Engineer: This antibody Fv is designed against a glutaredoxin domain-containing protein from Planctomycetota. How does it sit?

Target: MNPTGELLVFTQETCPKCDEAKKKLKAAGMEYKEIRVDTIEGRAEFALHISSINTTPAFYYNGAEYRKVEDVLKQRGK

Starting design: VH: QVQLVQSGAEVKKPGSSVKVSCKASGGIRRLLAVSWVRQAPGQGLEWMGGIFLINGKTNYAQKFQGRVTITADESSAYMELSSLRSEDTAVYYCATEDYDLDSPAFAYWGQGTLVTVSS VL: DIQMTQSPSTLSASVGDRVTITCRASQNYGSAFAWYQQKPGKAPNLLIYKASNLQTGVPSRFSGSGSGTEFTLTISSLQPDDLATYYCQQGLFIFTFGQGTKVEVK

A model of the two together, with the target as the first chain:
């Protein structure tokens, strides 16, 4: 199994929980692509990957969506 | 430059359902999302829910959860409201965003569909 | 769901007056904020998107401002054509409108 899947982090312009999540990812050395959902491209990308979450932050990693950064960190290397 | 055209006015009995359609110039599938907004006589605007056309993902306002179903096919988006009551008498609008604004704001609106619920 | 408190509910002003309508959101969604004008018997029209951006075709006497949870719509010099109800809106995935402000021209 290849652990190199791209982590997508869905954020919005003003989002303290998003800022906290990004800090935790950086501290853990986990690479990610930030996608702003308050842009039309970001809204489209969100709709393609996220089926049940309607809040930010939201995470897409290795084919699964997550609400909490801690749950993404548990998946690291899998 | 999107035109949204809705189905015609309807008169319904309490307890029944109504399904309103919304057709887009150039096809509904070219839109990112369609929202439904209603307005009871003399009242404000009330967002009911919306659908992303890419994957059919729906979001509903809490008030309408369980009574509203939003769907789409090749040509149109639909809003179905069940268990109708007199307070559901309203004009129902479909609306969508404009890609050029890079904003989810509703730039295009259908003409509205009056649904009257009377015994 | 976001709650939006719009004030005033009704406002009466003379042609030429400066009019200000305020909207307060229960959550801070940044600039994902819009204003709409609705004339009797017609669908709403988008006036302002992203809190302060004027939609094409909207007269320059309309402006939007604000950030965080408090936003304003200003009409710098009220005209007879501005007789309408105005709604604020916020949302990205789930949307909420304010209760509306009916503007009457004296």
């Amino acid at each position: 199994m290849n652990p190199t899947g791209e982590l997508l982090v869905f954020t919005q312009e003003t989002c303290p929980k998003c800022d906290e999540a990004k800090k935790k990812l950086k501290a853990a050395g986990m690479e990610y692509k930030e996608i702003r959902v308050d842009t039309i491209e970001g809204r489209a990308e969100f709709a393609l990957h996220i089926s049940s979450i309607n809040t930010t932050p939201a995470f897409y990693y290795n084919g699964a969506e997550y609400r909490k950064v801690e749950d993404v960190l548990k998946q690291r290397g899998k | 430059q999107v035109q949204l055209v809705q189905s015609g006015a309807e008169v319904k009995k309490p307890g029944s359902s109504v399904k309103v359609s919304c057709k887009a110039s150039g096809g509904i599938r070219r839109l990112l999302a369609v929202s439904w907004v209603r307005q009871a006589p003399g009242q404000g605007l009330e967002w009911m829910g919306g659908i992303f056309l890419i994957n059919g993902k729906t979001n509903y306002a809490q008030k309408f959860q369980g009574r509203v179903t939003i769907t789409a096919d090749e040509s149109s988006a639909y809003m179905e409201l069940s268990s109708l009551r007199s307070e559901d008498t309203a004009v129902y609008y479909c609306a969508t965003e404009d890609y050029d604004l890079d904003s989810p704001a509703f730039a295009y609106w259908g003409q509205g569909t009056l649904v009257t619920v009377s015994s | 769901d976001i709650q939006m408190t719009q004030s005033p509910s009704t406002l009466s002003a003379s042609v030429g007056d400066r009019v200000t309508i305020t909207c307060r959101a229960s959550q801070n969604y940044g600039s994902a904020f819009a204003w709409y004008q609705q004339k009797p018997g017609k669908a709403p029209n988008l006036l302002i998107y992203k809190a302060s951006n004027l939609q094409t075709g909207v007269p320059s006497r309309f402006s939007g401002s604000g950030s965080g949870t408090e936003f304003t719509l200003t009409i710098s010099s009220l005209q007879p054509d501005d007789l309408a109800t105005y709604y604020c809106q916020q949302g990205l995935f789930i949307f909420t409108f304010g209760q509306g402000t009916k503007v009457e021209v004296k």

Analyst: Numbering runs sequentially along each chain. Heavy Leu32, Phe52 and Ile54 cover the target helix from Ile40 to Leu48, and heavy Glu97 forms a salt bridge with target Arg43. The light chain reaches target loops around Gln12, Val37 and Asn54. Every structure and binding verdict here comes from computation, not measurement.

Engineer: Rank heavy Phe52 to Tyr, heavy Asp102 to Thr and light Phe93 to Gln, together, against the start. Which binds more strongly?

Analyst: The variant is predicted stronger and becomes the running best. The pose shifts, and heavy Tyr52 adds target Ile40 and Ala44 to the old ring's contacts with Arg43 and Ala47. Light Gln93 gives up target Val37 and Asn54 but hydrogen-bonds to Arg43's backbone, while heavy Thr102 loses the aspartate's hold on Thr39 and Ile40. No single change can take the credit.

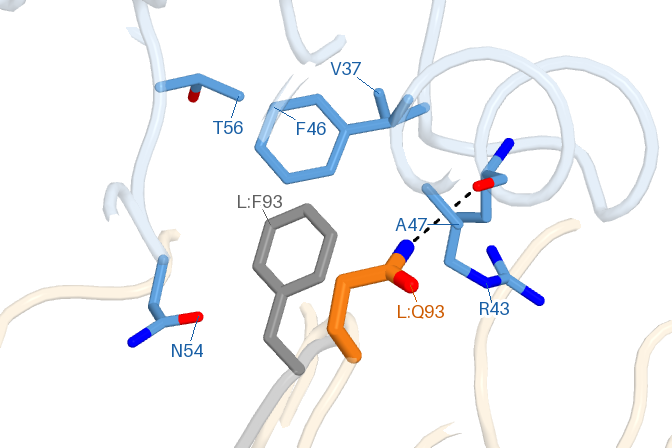
Light Phe93 to Gln near target Arg43, Phe46 and Ala47, with the old side chain gray, the new one orange and target residues blue. Here and below, any dashes link polar atoms that lie close in one sampled model; the discussion ignores those that don't recur across predictions.

Engineer: Does heavy Tyr52 to Trp improve binding, or is it a liability?

Analyst: It's a predicted liability. Tryptophan keeps target Arg43 and Ala47 but loses Ile40 and Ala44, and heavy Asn55 loses its hydrogen bond to Ala44's backbone. The larger ring probably fits the helix less closely.

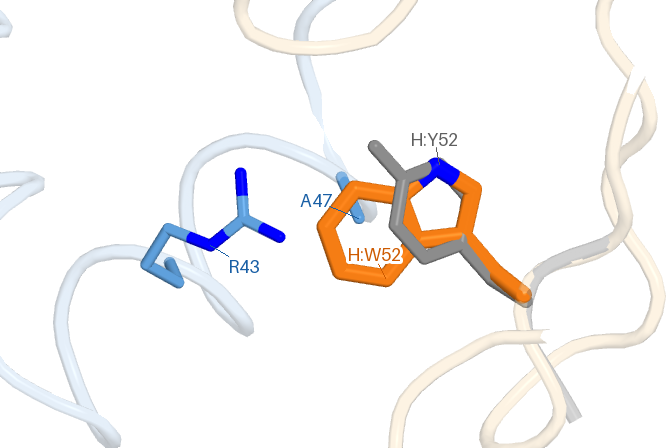
Heavy Tyr52 to Trp beside target Arg43 and Ala47, with the old binder laid onto the new pose.

Engineer: Do heavy Leu32 to Ala, light Tyr29 to Leu and light Leu92 to Thr leave binding better or worse?

Analyst: Far worse in the prediction, with no reliable pose. In the running best, heavy Leu32 rests on target Ile40, light Tyr29 on Asn54 and Thr55, and light Leu92 on Gln12, Val37 and Thr55. Shrinking all three plausibly removes too much packing.

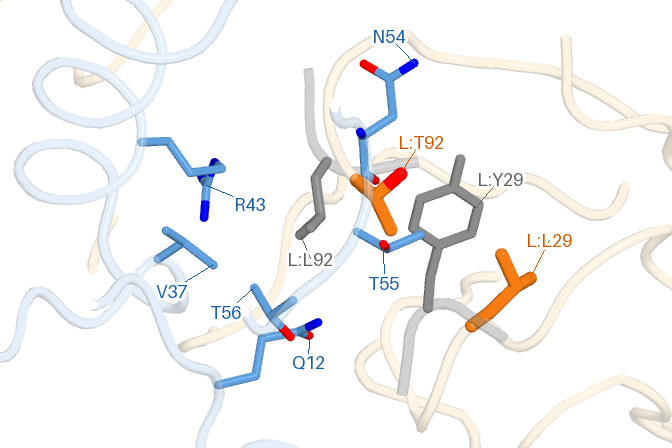
Light Leu92 to Thr and Tyr29 to Leu, laid onto the earlier pose near target Gln12, Val37, Asn54 and Thr55.

Engineer: Real talk, is heavy Thr102 to Lys bad news for binding?

Analyst: No, the prediction is neutral, so threonine stays. It only grazes target Asp38, and lysine only grazes Asp38 and Thr39. Despite the opposite charge nearby, no salt bridge forms.

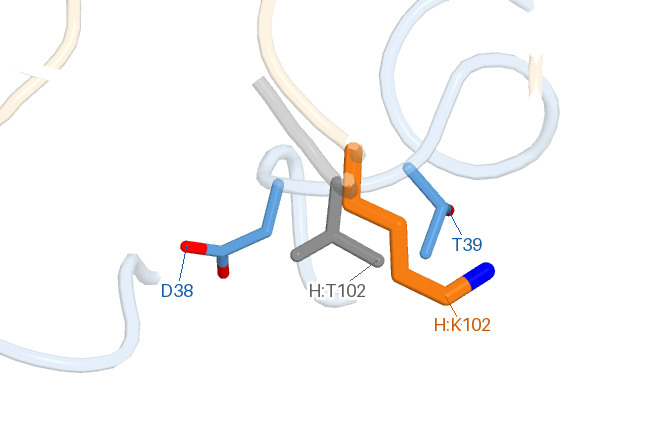
Heavy Thr102 to Lys beside target Asp38 and Thr39.

Engineer: How does light Gly30 to Asn rank against the running best?

Analyst: The variant appears stronger in the model and is carried forward. Glycine brushes target Gln12, while asparagine brushes Thr14 and Cys15. An amide could suit this polar loop, but such faint contacts don't explain the gain.

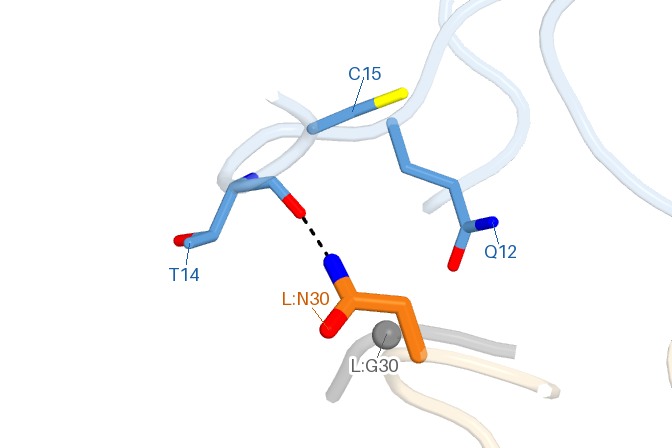
Light Gly30 to Asn near target Gln12, Thr14 and Cys15.

Engineer: Are heavy Ala33 to Met and light Leu92 to Ile an improvement or a liability?

Analyst: Neither; the pair is predicted neutral and isn't kept. Methionine packs against target Ile40, which alanine hardly reaches. Isoleucine retains target Val37 and Thr55, adding Arg43 and a hydrogen bond from its backbone to Asn54. The extra contacts bring no evident benefit.

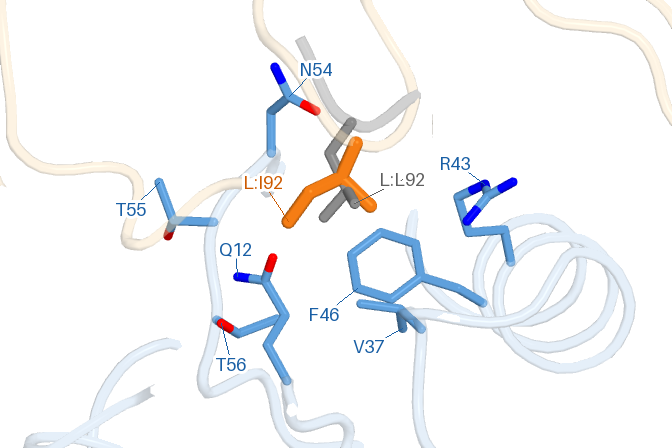
Light Leu92 to Ile among target Val37, Arg43, Asn54 and Thr55.

Engineer: Tell me whether heavy Asn55 to Asp with heavy Lys57 to Arg binds better or worse.

Analyst: Much worse, as modelled. Asparagine hydrogen-bonds to target Ala44's backbone and lies against Leu48, whereas aspartate holds no lasting contact. It cannot donate a hydrogen bond as the amide can, which may matter here. Arginine bonds to the backbone of target Ala47, where lysine only packs, but heavy Tyr52 loses most of its helix contacts.

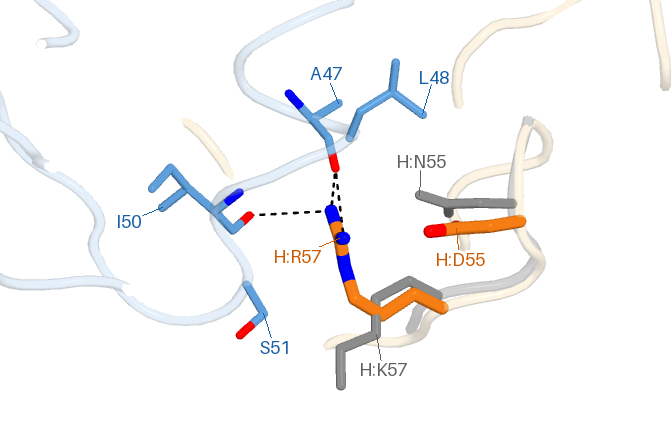
Heavy Lys57 to Arg and Asn55 to Asp near target Ala47 and Leu48, with the old binder laid onto the new pose.

Engineer: Is heavy Asn55 to Gln with light Tyr29 to Val bad news?

Analyst: Yes, predicted binding suffers badly, and no dependable pose emerges. Glutamine keeps the amide but may be too long for the bond to target Ala44, while valine lacks the ring that lies against target Asn54. Either could be responsible.

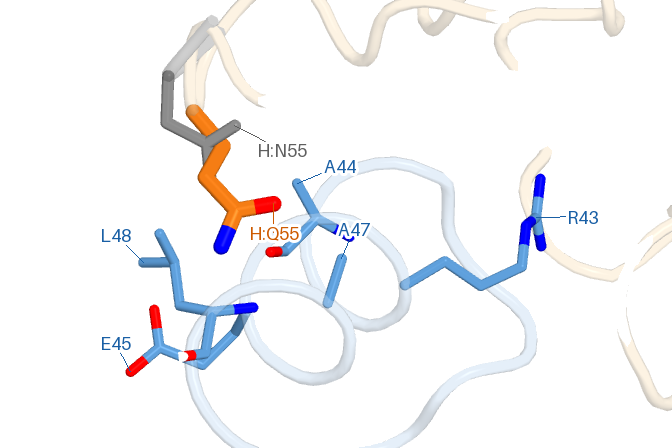
Heavy Asn55 to Gln, laid onto the earlier pose near target Ala44 and Leu48.

Engineer: Which binds more strongly, light Gln93 to Asp or the running best?

Analyst: The running best, by a wide predicted margin. Glutamine hydrogen-bonds to target Arg43's backbone and packs against Phe46 and Ala47, while aspartate keeps only Phe46. This lone change suggests that a short, charged side chain without a donor suits the spot poorly, even near an arginine.

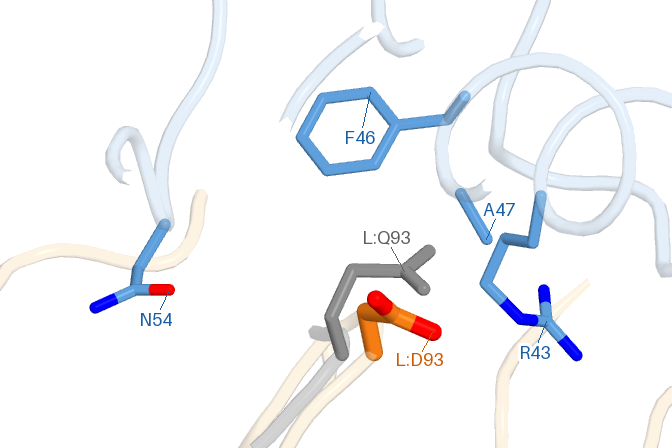
Light Gln93 to Asp beside target Arg43, Phe46 and Ala47.

Engineer: Do heavy Asn59 to Arg and light Ser31 to Asp help or hurt?

Analyst: They improve predicted binding, and both join the running best. The old residues scarcely meet the target, and heavy Arg59 makes no stable contact either. Light Asp31 hydrogen-bonds to target Thr14, and light Lys50 gains a salt bridge to target Asp38. These may offset Asp31's closeness to the like-charged Asp38, though neither change is isolated.

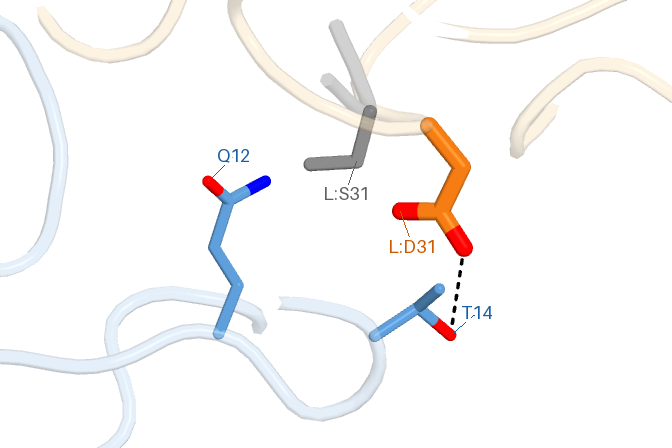
Light Ser31 to Asp near target Gln12 and Thr14.

Engineer: Better or worse with heavy Tyr52 to Arg, light Gln27 to Phe and light Tyr29 to Asn?

Analyst: Far worse, computationally. Heavy Arg52 keeps only target Ala47 of tyrosine's packing and puts a positive charge beside target Arg43, a plausible penalty. Light Phe27 still meets target Thr55, and light Asn29 keeps its backbone bond to Gln12 but trades ring packing for a bond to Asn54's backbone. The effects can't be separated.

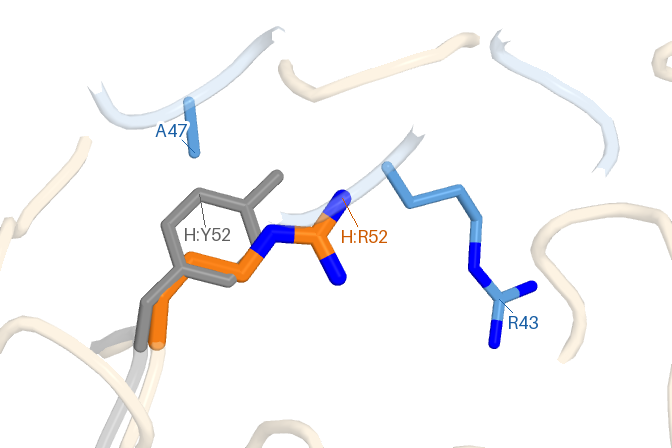
Heavy Tyr52 to Arg beside target Arg43 and Ala47, with the old binder laid onto the new pose.

Engineer: Real talk, does heavy Ile54 to Phe spell trouble?

Analyst: Yes, predicted binding falls. Isoleucine packs against target Glu41 and Ala44, but phenylalanine keeps only Ala44. Heavy Tyr99 also loses Glu41, and light Lys50 its bridge to target Asp38. The bulkier ring may disturb how the binder seats.

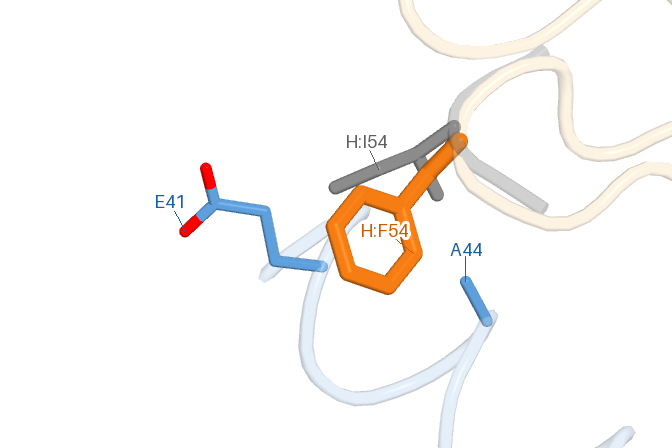
Heavy Ile54 to Phe beside target Glu41 and Ala44.

Engineer: Rank heavy Thr102 to Asn against the running best.

Analyst: They look equivalent in the prediction, so threonine remains. Both just skim target Asp38 and Thr39, suggesting a tolerant edge position. Heavy Tyr99 loses its hydrogen bond to target Glu41 without apparent cost.

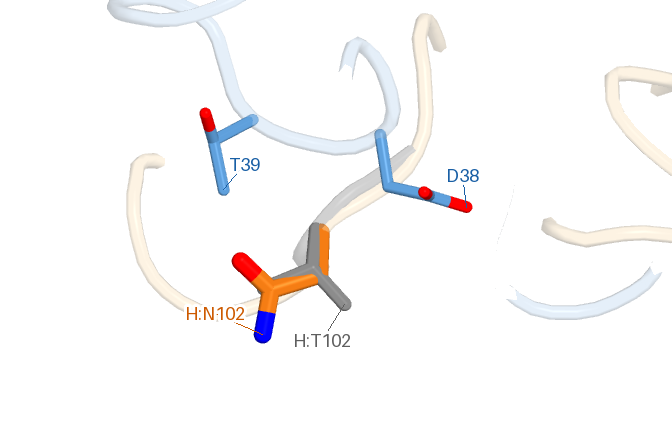
Heavy Thr102 to Asn near target Asp38 and Thr39.

Engineer: Is heavy Tyr52 to Gln with light Asn30 to His a gain or a liability?

Analyst: A large predicted liability. Glutamine bonds to target Arg43's backbone but packs only against Ala44, covering much less helix than tyrosine. Light Asn30 by now hydrogen-bonds to target Gln12; histidine keeps the packing on Gln12, Thr14 and Cys15 but loses that bond. Both losses could contribute.

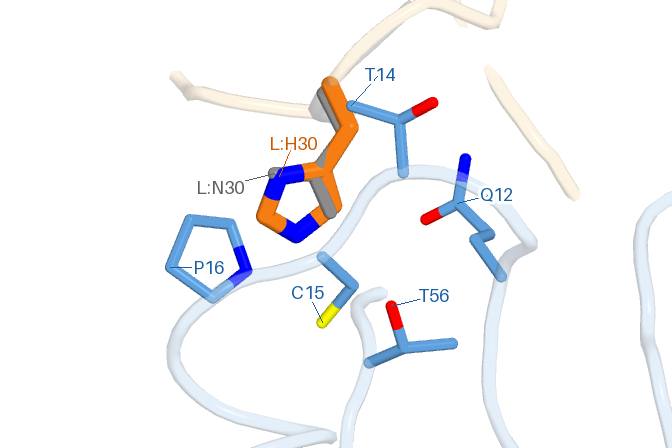
Light Asn30 to His beside target Gln12, Thr14 and Cys15.

Engineer: Do light Ala32 to Gly and light Lys50 to Tyr leave binding better or worse?

Analyst: Much worse, the model says. Lysine bridges target Glu13 and Asp38, whereas tyrosine merely grazes Thr14. Glycine loses alanine's faint touch on target Gln12, and heavy Ser103 loses its backbone bond to Asp38. Removing a positive charge between two acids is the likelier cause, though it isn't isolated.

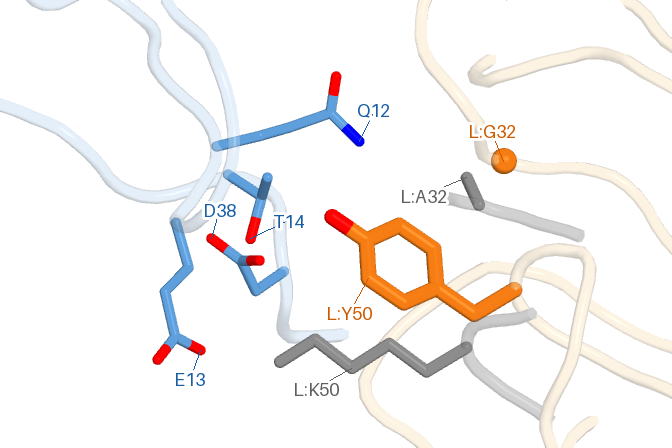
Light Lys50 to Tyr and Ala32 to Gly near target Gln12, Glu13, Thr14 and Asp38.

Engineer: Is heavy Tyr52 to Asp with light Leu92 to Phe bad news?

Analyst: Yes, predicted binding drops sharply, leaving no trustworthy pose. Aspartate replaces a ring that spans the target helix with a small charged group, and phenylalanine may crowd leucine's place against target Gln12 and Val37. Without a pose, both explanations are tentative.

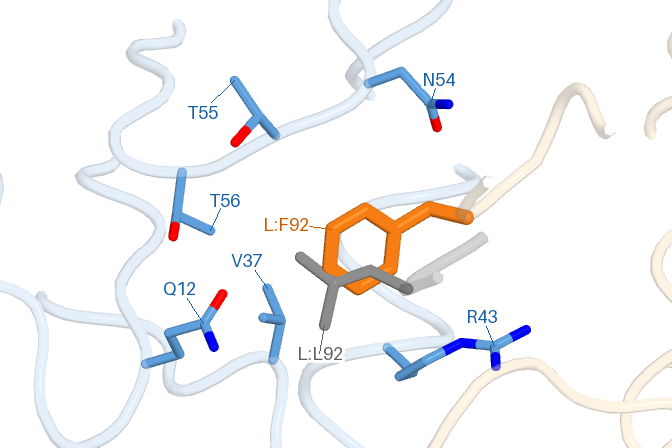
Light Leu92 to Phe, shown with target Gln12, Val37 and Arg43.

Engineer: How does heavy Lys57 to Arg alone rank against the running best?

Analyst: About equal in the prediction, so lysine stays. Arginine keeps target Ala47 and adds Leu48, while light Lys50 loses its bridge to target Asp38. This points to heavy Asn55 to Asp as the problem in the earlier pair, although the background has since changed.

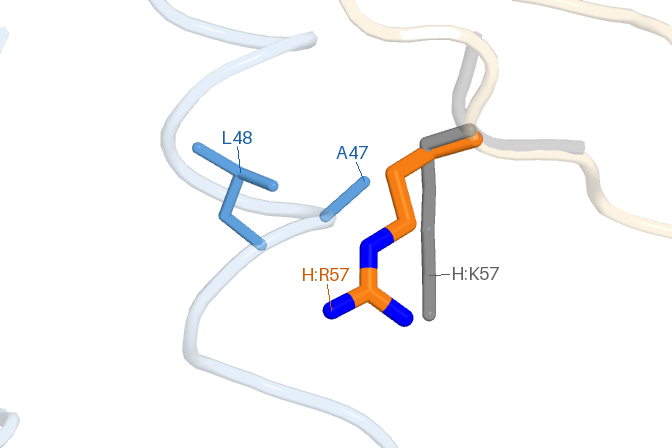
Heavy Lys57 to Arg beside target Ala47 and Leu48.

Engineer: Which design is best overall, and what does this target want?

Analyst: The best carries heavy Tyr52, Arg59 and Thr102 with light Asn30, Asp31 and Gln93. It is predicted to bind far better than the start, with a confidently modelled interface.

Final design: VH: QVQLVQSGAEVKKPGSSVKVSCKASGGIRRLLAVSWVRQAPGQGLEWMGGIYLINGKTRYAQKFQGRVTITADESSAYMELSSLRSEDTAVYYCATEDYDLTSPAFAYWGQGTLVTVSS VL: DIQMTQSPSTLSASVGDRVTITCRASQNYNDAFAWYQQKPGKAPNLLIYKASNLQTGVPSRFSGSGSGTEFTLTISSLQPDDLATYYCQQGLQIFTFGQGTKVEVK

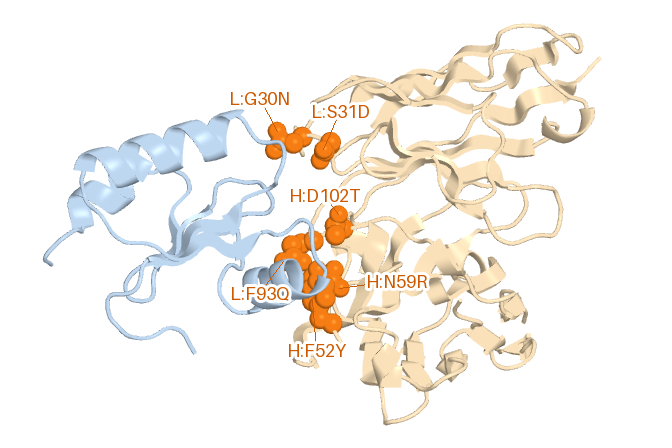
The whole final complex, with the target pale blue, the binder pale orange and side chains that differ from the start as orange spheres.

Analyst: On the target helix, the predictions favor tyrosine at heavy 52, isoleucine at heavy 54, and amides that hydrogen-bond to the backbone at heavy 55 and light 93. Heavy Leu32 covers target Ile40, and heavy Glu97 pairs with Arg43.

On the target loops, they favor asparagine at light 30 and, less certainly because the changes come grouped, a ring at light 29, a hydrogen-bond acceptor at light 31, a medium aliphatic side chain at light 92, and lysine at light 50 facing Glu13 and Asp38.

Heavy 57 and 102 tolerate the swaps tried alone. The predictions argue against extra bulk at heavy 52 or 54, aspartate at light 93 and probably heavy 55, and giving up the ring at heavy 52.